# Changing a minibinder against a YdhG-like domain-containing protein

Target sequence: MKYPFSDDKVARVFAAFPASERDMALSLRDLIFEVADATPEVGRLEETLKWGQPSYLTPETKSGSTLRVGLANGGGVAIFAHCGTDIISTYAATFGGLDQIEGNRAVVFRCADDIAPARLRLLVHHGLTYHLRKATFASA

Starting binder sequence: SMTVREIKREIRRLVREIKKYEPSLAAQVAILAKAAGNDKKELQGTMKFAQIFLPKAEEAWRRAQ

Computed backbone of the complex, before any changes:
């Protein structure tokens, strides 16, 4: 295991996923840790549960918006981002038609072949660095 | 109507520009461009992402000065 669990409660949530969804969710988890490792601005990545769901936070730097990993309705897994951000919508606008997008909140993967880790690195980087670039502007 | 070669050249230019402001983003864009090979849809998405984020990275960098 490339990224050992530090929180046994999170590990048990992953272990409880059905086998195919568990493998997919673990690959999304690895991707999130890999991008965080490659992004010094993130600092320490915190993996915890929020409302029972694996959640990825940047507590030292406050650089990111929370990303989540979990089961998708109707089967498969998803990466979730806060619907009040433009994280999902920006990804959909740049790679639209290549992924299943759910509203402004999730990218959904129905099977392992749906996971395209290369382009998903940009989604994850955007999420983990969201507040570094986010500014509130009043329209002039 | 850009060719694969033209898209790759533009991505390289965008990576150099992004690197001035946000090196970690530039690295991720470069990794994706390499992984895309000659897949035009992947390269077009990569270029569009870089185009969206260059002005955002520059603005954030200026604000931090």
């Amino acid at each position: 295991m490339k990224y050992p669990f530090s929180d046994d409660k999170v590990a048990r949530v992953f272990a409880a996923f059905p086998a195919s969804e568990r493998d997919m969710a673990l690959s999304l988890r690895d991707l999130i840790f890999e991008v965080a490792d490659a992004t010094p601005e993130v600092g320490r990545l915190e993996e915890t549960l929020k409302w029972g769901q694996p959640s990825y936070l940047t507590p030292e730097t406050k650089s990111g918006s929370t990303l989540r990993v979990g089961l998708a309705n109707g089967g498969g897994v998803a990466i979730f981002a806060h619907c009040g951000t433009d994280i999902i919508s920006t990804y959909a606008a740049t790679f639209g038609g290549l992924d299943q997008i759910e509203g402004n909140r999730a990218v959904v993967f129905r099977c392992a072949d749906d996971i395209a880790p290369a382009r998903l690195r940009l989604l994850v980087h955007h999420g983990l660095t969201y507040h570094l670039r986010k500014a509130t502007f009043a329209s002039a | 109507s850009m060719t694969v070669r033209e898209i790759k050249r533009e991505i390289r230019r965008l990576v150099r520009e992004i690197k001035k402001y946000e090196p970690s983003l530039a690295a991720q864009v470069a990794i994706l461009a390499k992984a895309a090979g000659n897949d035009k849809k992947e390269l077009q998405g990569t270029m569009k992402f870089a185009q969206i984020f260059l002005p955002k990275a520059e603005e954030a960098w200026r604000r931090a000065q």

All structures and binding changes described here are computational predictions, not experimental observations.

## Ala33 to Val, Lys56 to Asp

Problem: The starting binder is the first parent sequence, the design to beat. How does it fare with Ala33 to Val and Lys56 to Asp?

Solution: The variant is inferior by the score. Neither residue at binder position 33 contacts the target steadily. In helix 3, Lys56 grazes target Asp86 and Arg133, while Asp56 rests against Arg133. That pairing looks favorable, so the contacts leave the result unexplained.

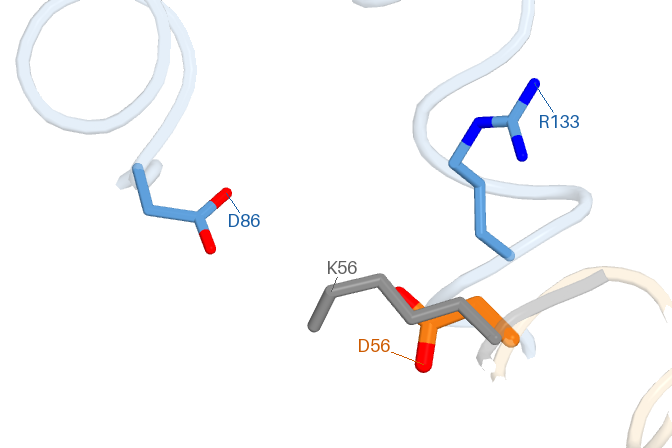
Lys56 to Asp, with the old side chain gray, the new one orange, and target Asp86 and Arg133 blue. In every panel, a dashed line is a polar contact in that particular model; the text follows the consensus of the predictions, so the two can differ.

## Val29 to Ala, Gly45 to Leu

Problem: What follows from Val29 to Ala in binder helix 2 and Gly45 to Leu in helix 3?

Solution: A much weaker binder is expected. Position 29 still just brushes target Leu122. Gly45 hardly meets the target, whereas Leu45 presses on its Phe95 and Leu98. The added bulk may displace neighbors: binder Glu42 loses its salt bridge to target Arg119, and binder Phe49 shifts from target Thr94 to Phe95.

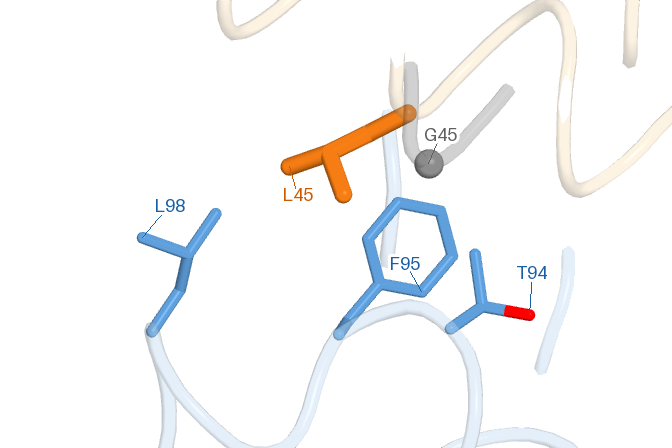
Gly45 to Leu beside target Thr94, Phe95 and Leu98.

## Leu32 to Phe, Ile52 to Val

Problem: How does the binder respond to Leu32 to Phe with Ile52 to Val?

Solution: The pair is predicted to be very damaging. Leu32, in helix 2, lies against target Phe95, Ala118, Arg119 and Leu122. Phenylalanine keeps only Leu122 and meets Val35, Arg121 and His125 instead, suggesting that the ring does not fit the original site. Binder Val52 settles against target Thr94, which isoleucine only skims.

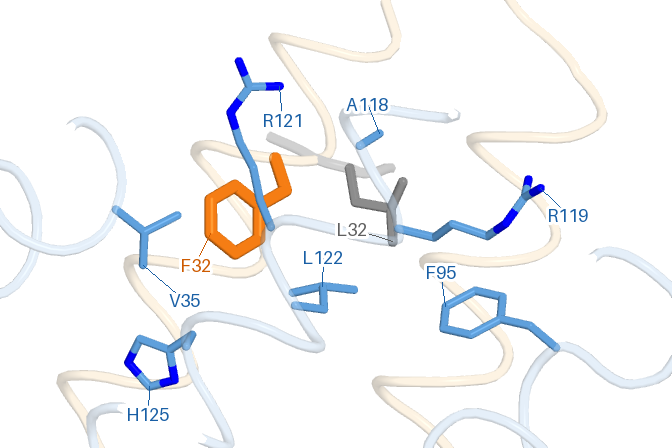
Leu32 to Phe among target Val35, Phe95, Arg121, Leu122 and His125.

## Phe49 to Gln, Lys56 to Pro

Problem: What is the effect of Phe49 to Gln and Lys56 to Pro, both in binder helix 3?

Solution: This variant is expected to be a stronger binder and becomes the parent sequence. Gln49 keeps phenylalanine's contacts with target Thr94 and Leu122, adds Phe95, and hydrogen-bonds to Thr94, so an amide may suit this partly polar patch. Pro56 sits against target Arg133, which lysine scarcely reaches. Binder Gln28 gains a hydrogen bond to target Arg121, while binder Lys48 loses one to the backbone of target Ala93.

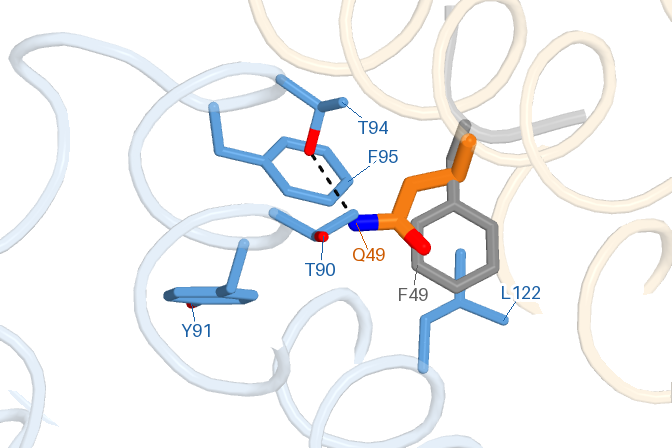
Phe49 to Gln near target Thr94, Phe95 and Leu122.

## Val29 to Ile, Gln49 to Phe

Problem: How does a binder with Val29 to Ile and Gln49 to Phe compare?

Solution: By the score, it is far inferior. Ile29, like valine, only grazes target Leu122. Phe49 gives up the hydrogen bond to target Thr94 and the contact with Phe95, and binder Gln28 loses its hold on target Arg121 and His125. These losses may outweigh gains such as the restored bond from binder Lys48 to target Ala93.

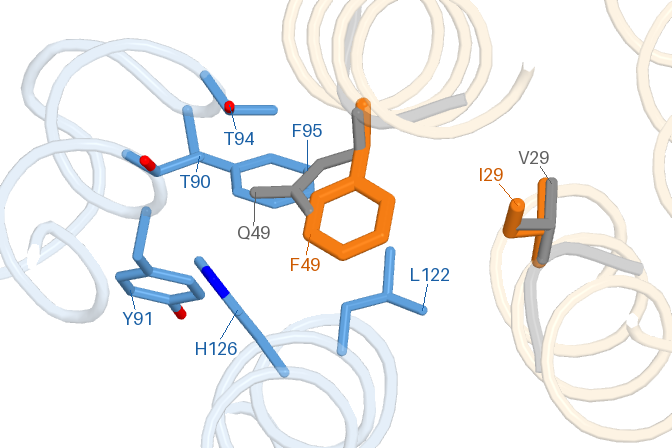
Gln49 to Phe and Val29 to Ile with target Thr94, Phe95 and Leu122.

## Gly45 to Ala, Pro56 to Asp

Problem: What do Gly45 to Ala and Pro56 to Asp do to the binder?

Solution: They make it much less likely to bind, by the model. In the parent sequence, Gly45 lies just at target Thr94 and Phe95, and Pro56 leans on target Arg133. A methyl at 45 may crowd the surface, but no reliable complex is predicted to show this.

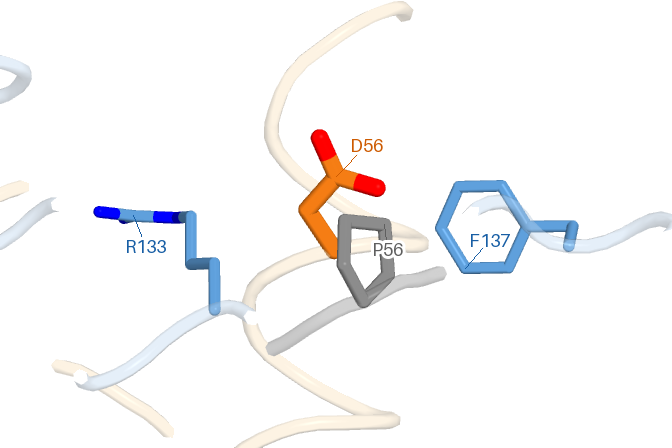
Pro56 to Asp beside target Arg133 and Phe137.

## Gly45 to Ala, Ala57 to Leu

Problem: What if the binder combines Gly45 to Ala with Ala57 to Leu?

Solution: This is predicted to be severely damaging, and the binder's placement becomes uncertain. Ala57, in helix 3, has only glancing contact with target Arg133. Every variant that enlarges Gly45 fares badly, hinting at limited room, although each carries another change.

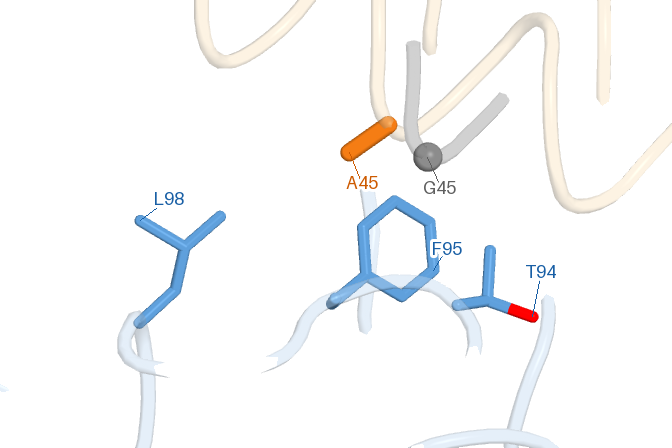
Gly45 to Ala near target Thr94, Phe95 and Leu98.

## Glu22 to Lys, Leu25 to Val

Problem: How do Glu22 to Lys in a binder loop and Leu25 to Val in helix 2 fare?

Solution: Far weaker binding is expected, with no dependable bound structure. Glu22 forms a salt bridge with target Arg133 despite lying near target Glu41, and Leu25 contacts target His125. Lysine could ease the repulsion from Glu41 but would repel Arg133, and valine may fall short of His125.

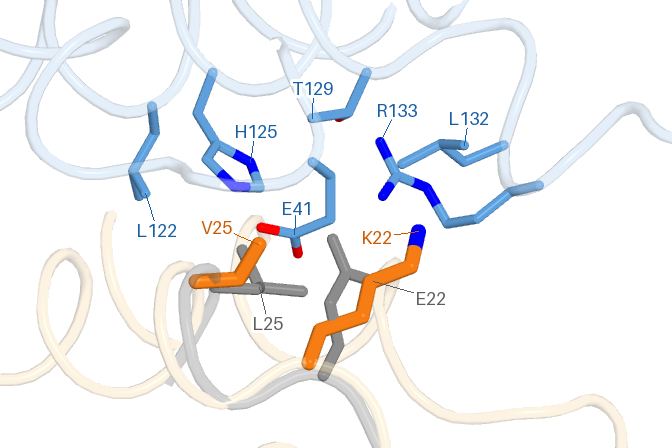
Glu22 to Lys and Leu25 to Val, overlaid on the parent's pose, with target Glu41, His125 and Arg133.

## Gln28 to Arg, Lys41 to Arg

Problem: What happens when the binder takes Gln28 to Arg and Lys41 to Arg?

Solution: The model finds it far less likely to bind and cannot place it reliably. Gln28 hydrogen-bonds to target Arg121 and touches His125, while Lys41 lies along target Leu98. Arginine at 28 would bring positive charge beside Arg121, a plausible source of repulsion.

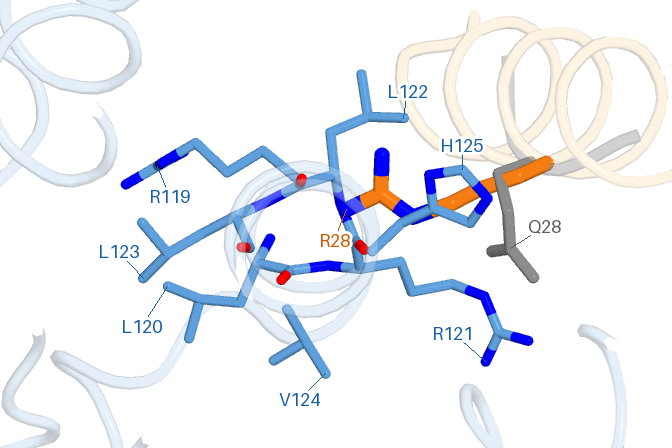
Gln28 to Arg, overlaid on the parent's pose, near target Arg119, Arg121 and His125.

## Glu22 to Trp, Pro56 to Tyr

Problem: What comes of adding aromatics to the binder through Glu22 to Trp and Pro56 to Tyr?

Solution: The result is greatly inferior by the score. Trp22 hydrogen-bonds to target Glu41 and covers His125, Thr129 and Leu132, but forfeits the Arg133 salt bridge. Tyr56 reaches target Phe137 as well as Arg133. Binder Glu42 and Phe53 lose packing against target Arg119 and Thr90, respectively. The new contacts apparently cannot compensate.

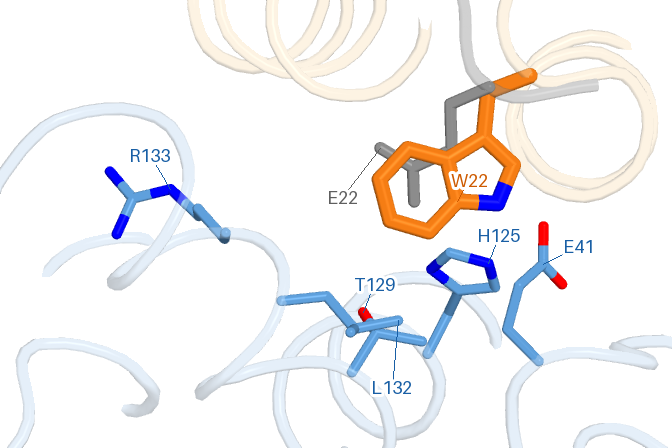
Glu22 to Trp among target Glu41, His125, Thr129, Leu132 and Arg133.

## Glu42 to Arg, Ile52 to Glu

Problem: How does binder helix 3 take Glu42 to Arg with Ile52 to Glu?

Solution: The changes are predicted to be highly damaging, leaving the bound arrangement unclear. Glu42 pairs with target Arg119, so reversing its charge probably turns attraction into repulsion. Ile52 rests on target Thr90, where a carboxylate may be costly to bury.

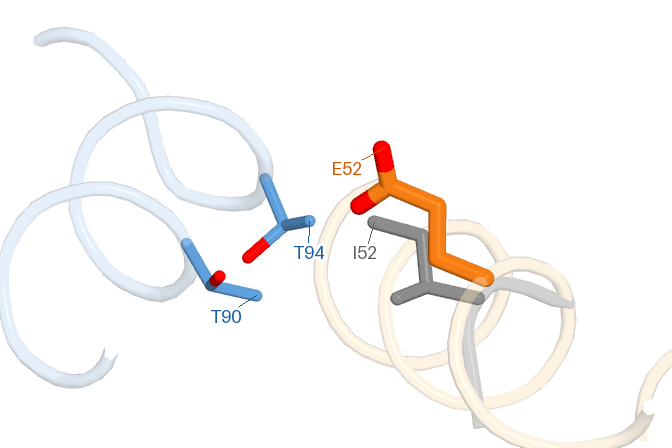
Ile52 to Glu, overlaid on the parent's pose, beside target Thr90 and Thr94.

## Val29 to Trp, Ile31 to Thr

Problem: What results from Val29 to Trp and Ile31 to Thr in binder helix 2?

Solution: The variant is expected to be a far weaker binder, and its position on the target is unresolved. Val29 and Ile31 only brush target Leu122 and Arg121, respectively. Tryptophan may be too large, but such light contacts explain little.

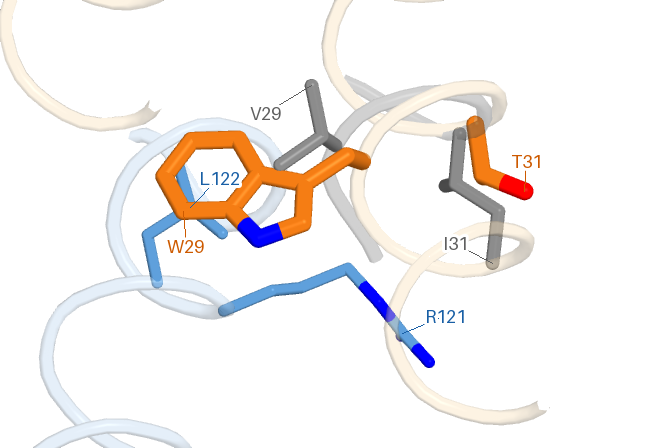
Val29 to Trp and Ile31 to Thr, overlaid on the parent's pose, with target Arg121 and Leu122.

## Leu32 to Ala, Lys48 to Gln

Problem: How does the binder fare with Leu32 to Ala and Lys48 to Gln?

Solution: The pair is predicted to be advantageous, and both changes enter the parent sequence. Of leucine's target partners, Ala32 keeps only Leu122. Gln48 contacts target Thr94 as lysine does, and binder Gln28 loses its hydrogen bond to target Arg121. The contacts do not account for the gain, though less crowding or less positive charge might.

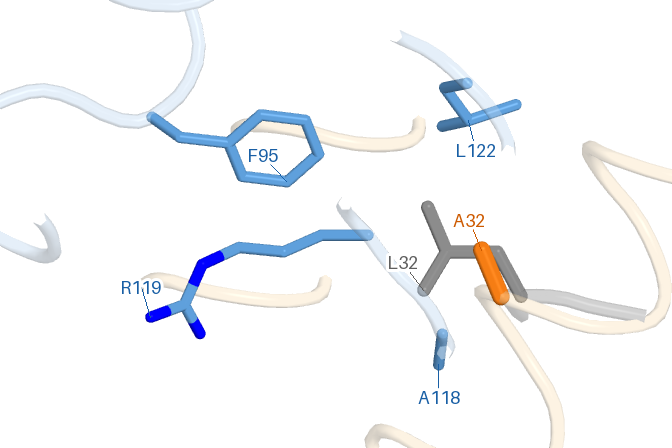
Leu32 to Ala among target Phe95, Ala118, Arg119 and Leu122.

## Ile31 to Arg, Glu42 to Tyr

Problem: What do Ile31 to Arg and Glu42 to Tyr mean for the binder?

Solution: Binding is much less likely, by the model, which yields no trustworthy complex. Ile31 sits just at target Arg121, which could repel arginine. Glu42 contacts target Leu98 and Arg119, and neutral tyrosine cannot keep its salt bridge to the latter.

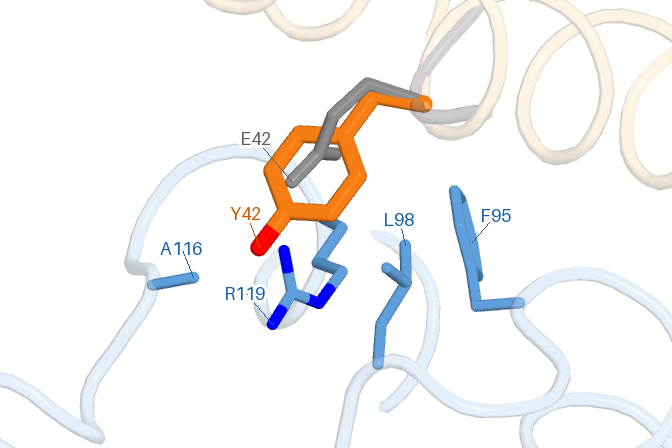
Glu42 to Tyr, overlaid on the parent's pose, near target Phe95, Leu98 and Arg119.

## Gln28 to Glu, Ala32 to Val

Problem: What follows from Gln28 to Glu and Ala32 to Val in binder helix 2?

Solution: The variant is superior by the score and becomes the parent sequence. Glu28 keeps glutamine's contacts with target Arg121 and His125 and adds a salt bridge to Arg121. Val32 extends from target Leu122 to Ala118 and Arg119, and binder Ile31 now rests on target Arg121. Charge pairing and a snugger fit may both contribute.

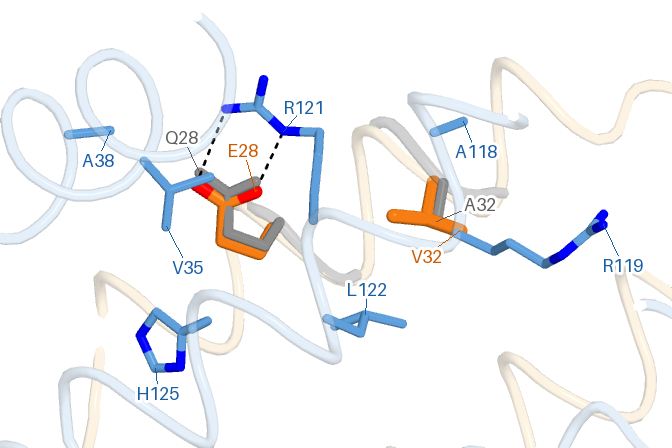
Gln28 to Glu and Ala32 to Val with target Ala118, Arg119, Arg121, Leu122 and His125.

## Leu25 to Ala, Ile31 to Leu

Problem: How does a binder with Leu25 to Ala and Ile31 to Leu compare?

Solution: It is expected to bind more weakly. Positions 25 and 31 still meet target His125 and Arg121, respectively, but other contacts move. Binder Ile52 and Phe53 leave target Thr90 and gain His126 and His125, respectively, while binder Val32 loses target Arg119. This shifted fit may be poorer.

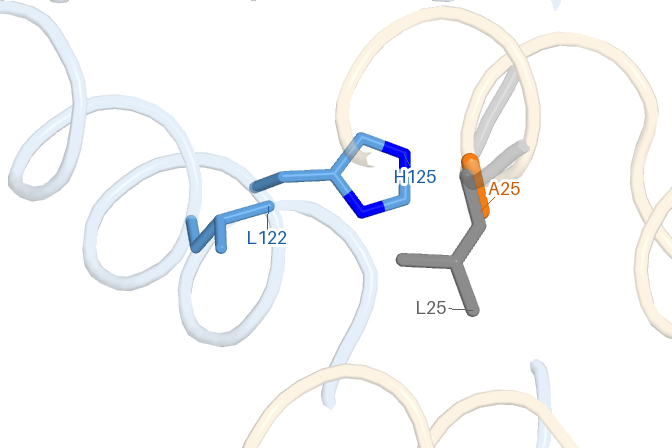
Leu25 to Ala beside target Leu122 and His125.

## Thr46 to Ile, Gln49 to Phe

Problem: What is the effect of Thr46 to Ile and Gln49 to Phe in binder helix 3?

Solution: Together they are predicted to be damaging. Ile46 firms up a faint contact with target Phe95. Phe49 keeps glutamine's packing and adds target Thr90, but loses the hydrogen bond to Thr94, which may matter more than the extra hydrophobic contact.

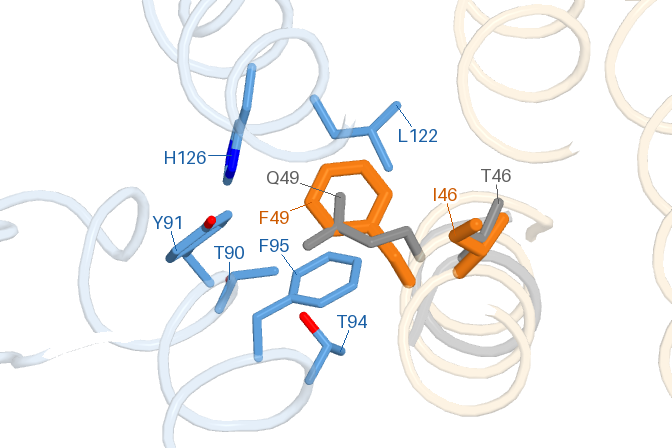
Gln49 to Phe and Thr46 to Ile near target Thr90, Thr94, Phe95 and Leu122.

## Ser24 to Val, Arg63 to Trp

Problem: How does the binder respond to Ser24 to Val and Arg63 to Trp?

Solution: It is far inferior by the score, with no well-defined placement. Ser24, in helix 2, touches target Thr39 and hydrogen-bonds to Glu41 and His125, which valine's side chain cannot do. Arg63, in helix 3, lies against target Thr136 and Phe137. Either change could be responsible.

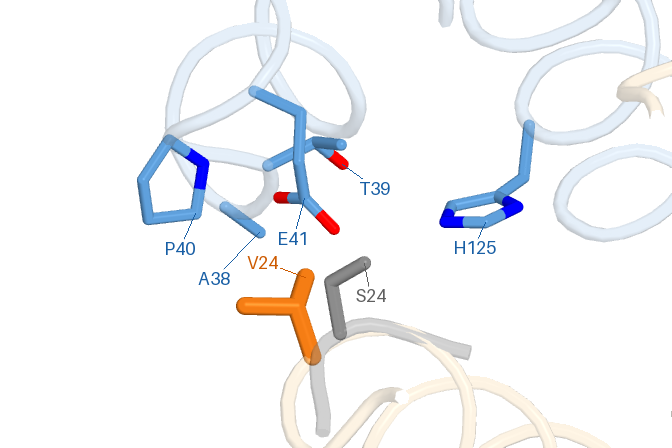
Ser24 to Val, overlaid on the parent's pose, with target Thr39, Glu41 and His125.

## What this target wants from a binder

The best design carries Gln28 to Glu, Leu32 to Val, Lys48 to Gln, Phe49 to Gln and Lys56 to Pro. It is expected to bind far more strongly than the start, and its interface is predicted with confidence.

Final binder sequence: SMTVREIKREIRRLVREIKKYEPSLAAEVAIVAKAAGNDKKELQGTMQQAQIFLPPAEEAWRRAQ

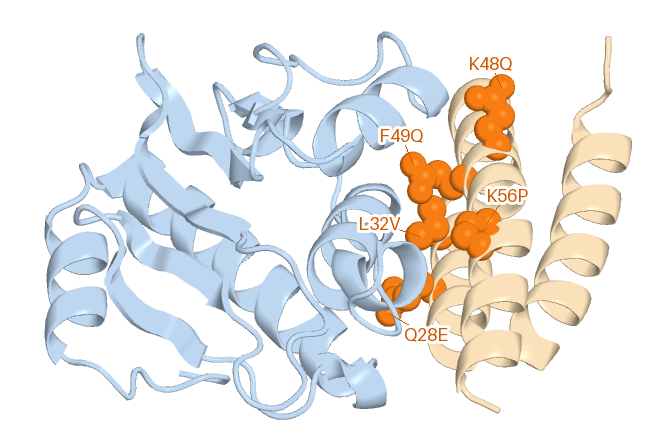
The final complex, with the target pale blue, the binder pale orange, and side chains that differ from the start as orange spheres.

Because the changes come in pairs, preferences at single positions are inferences. The predictions favor acidic side chains facing the target's arginines: binder Glu22, Glu28 and Glu42 pair with target Arg133, Arg121 and Arg119, respectively. They also favor polar hydrogen-bonding groups, with binder Gln49 at target Thr94 and binder Ser24 at target Glu41 and His125.

Around these, the favored design places a compact Val32 against target Ala118, Arg119 and Leu122, and Pro56 against target Arg133. It keeps nonpolar packing from binder Leu25 to target His125, from binder Ile31 to target Arg121, and from binder Ile52 and Phe53 to target Thr90.

On the binder, the predictions argue against positive charge at 22, 28, 31 or 42, aromatic rings at 22, 29, 32, 42 or 49, and anything larger than glycine at 45.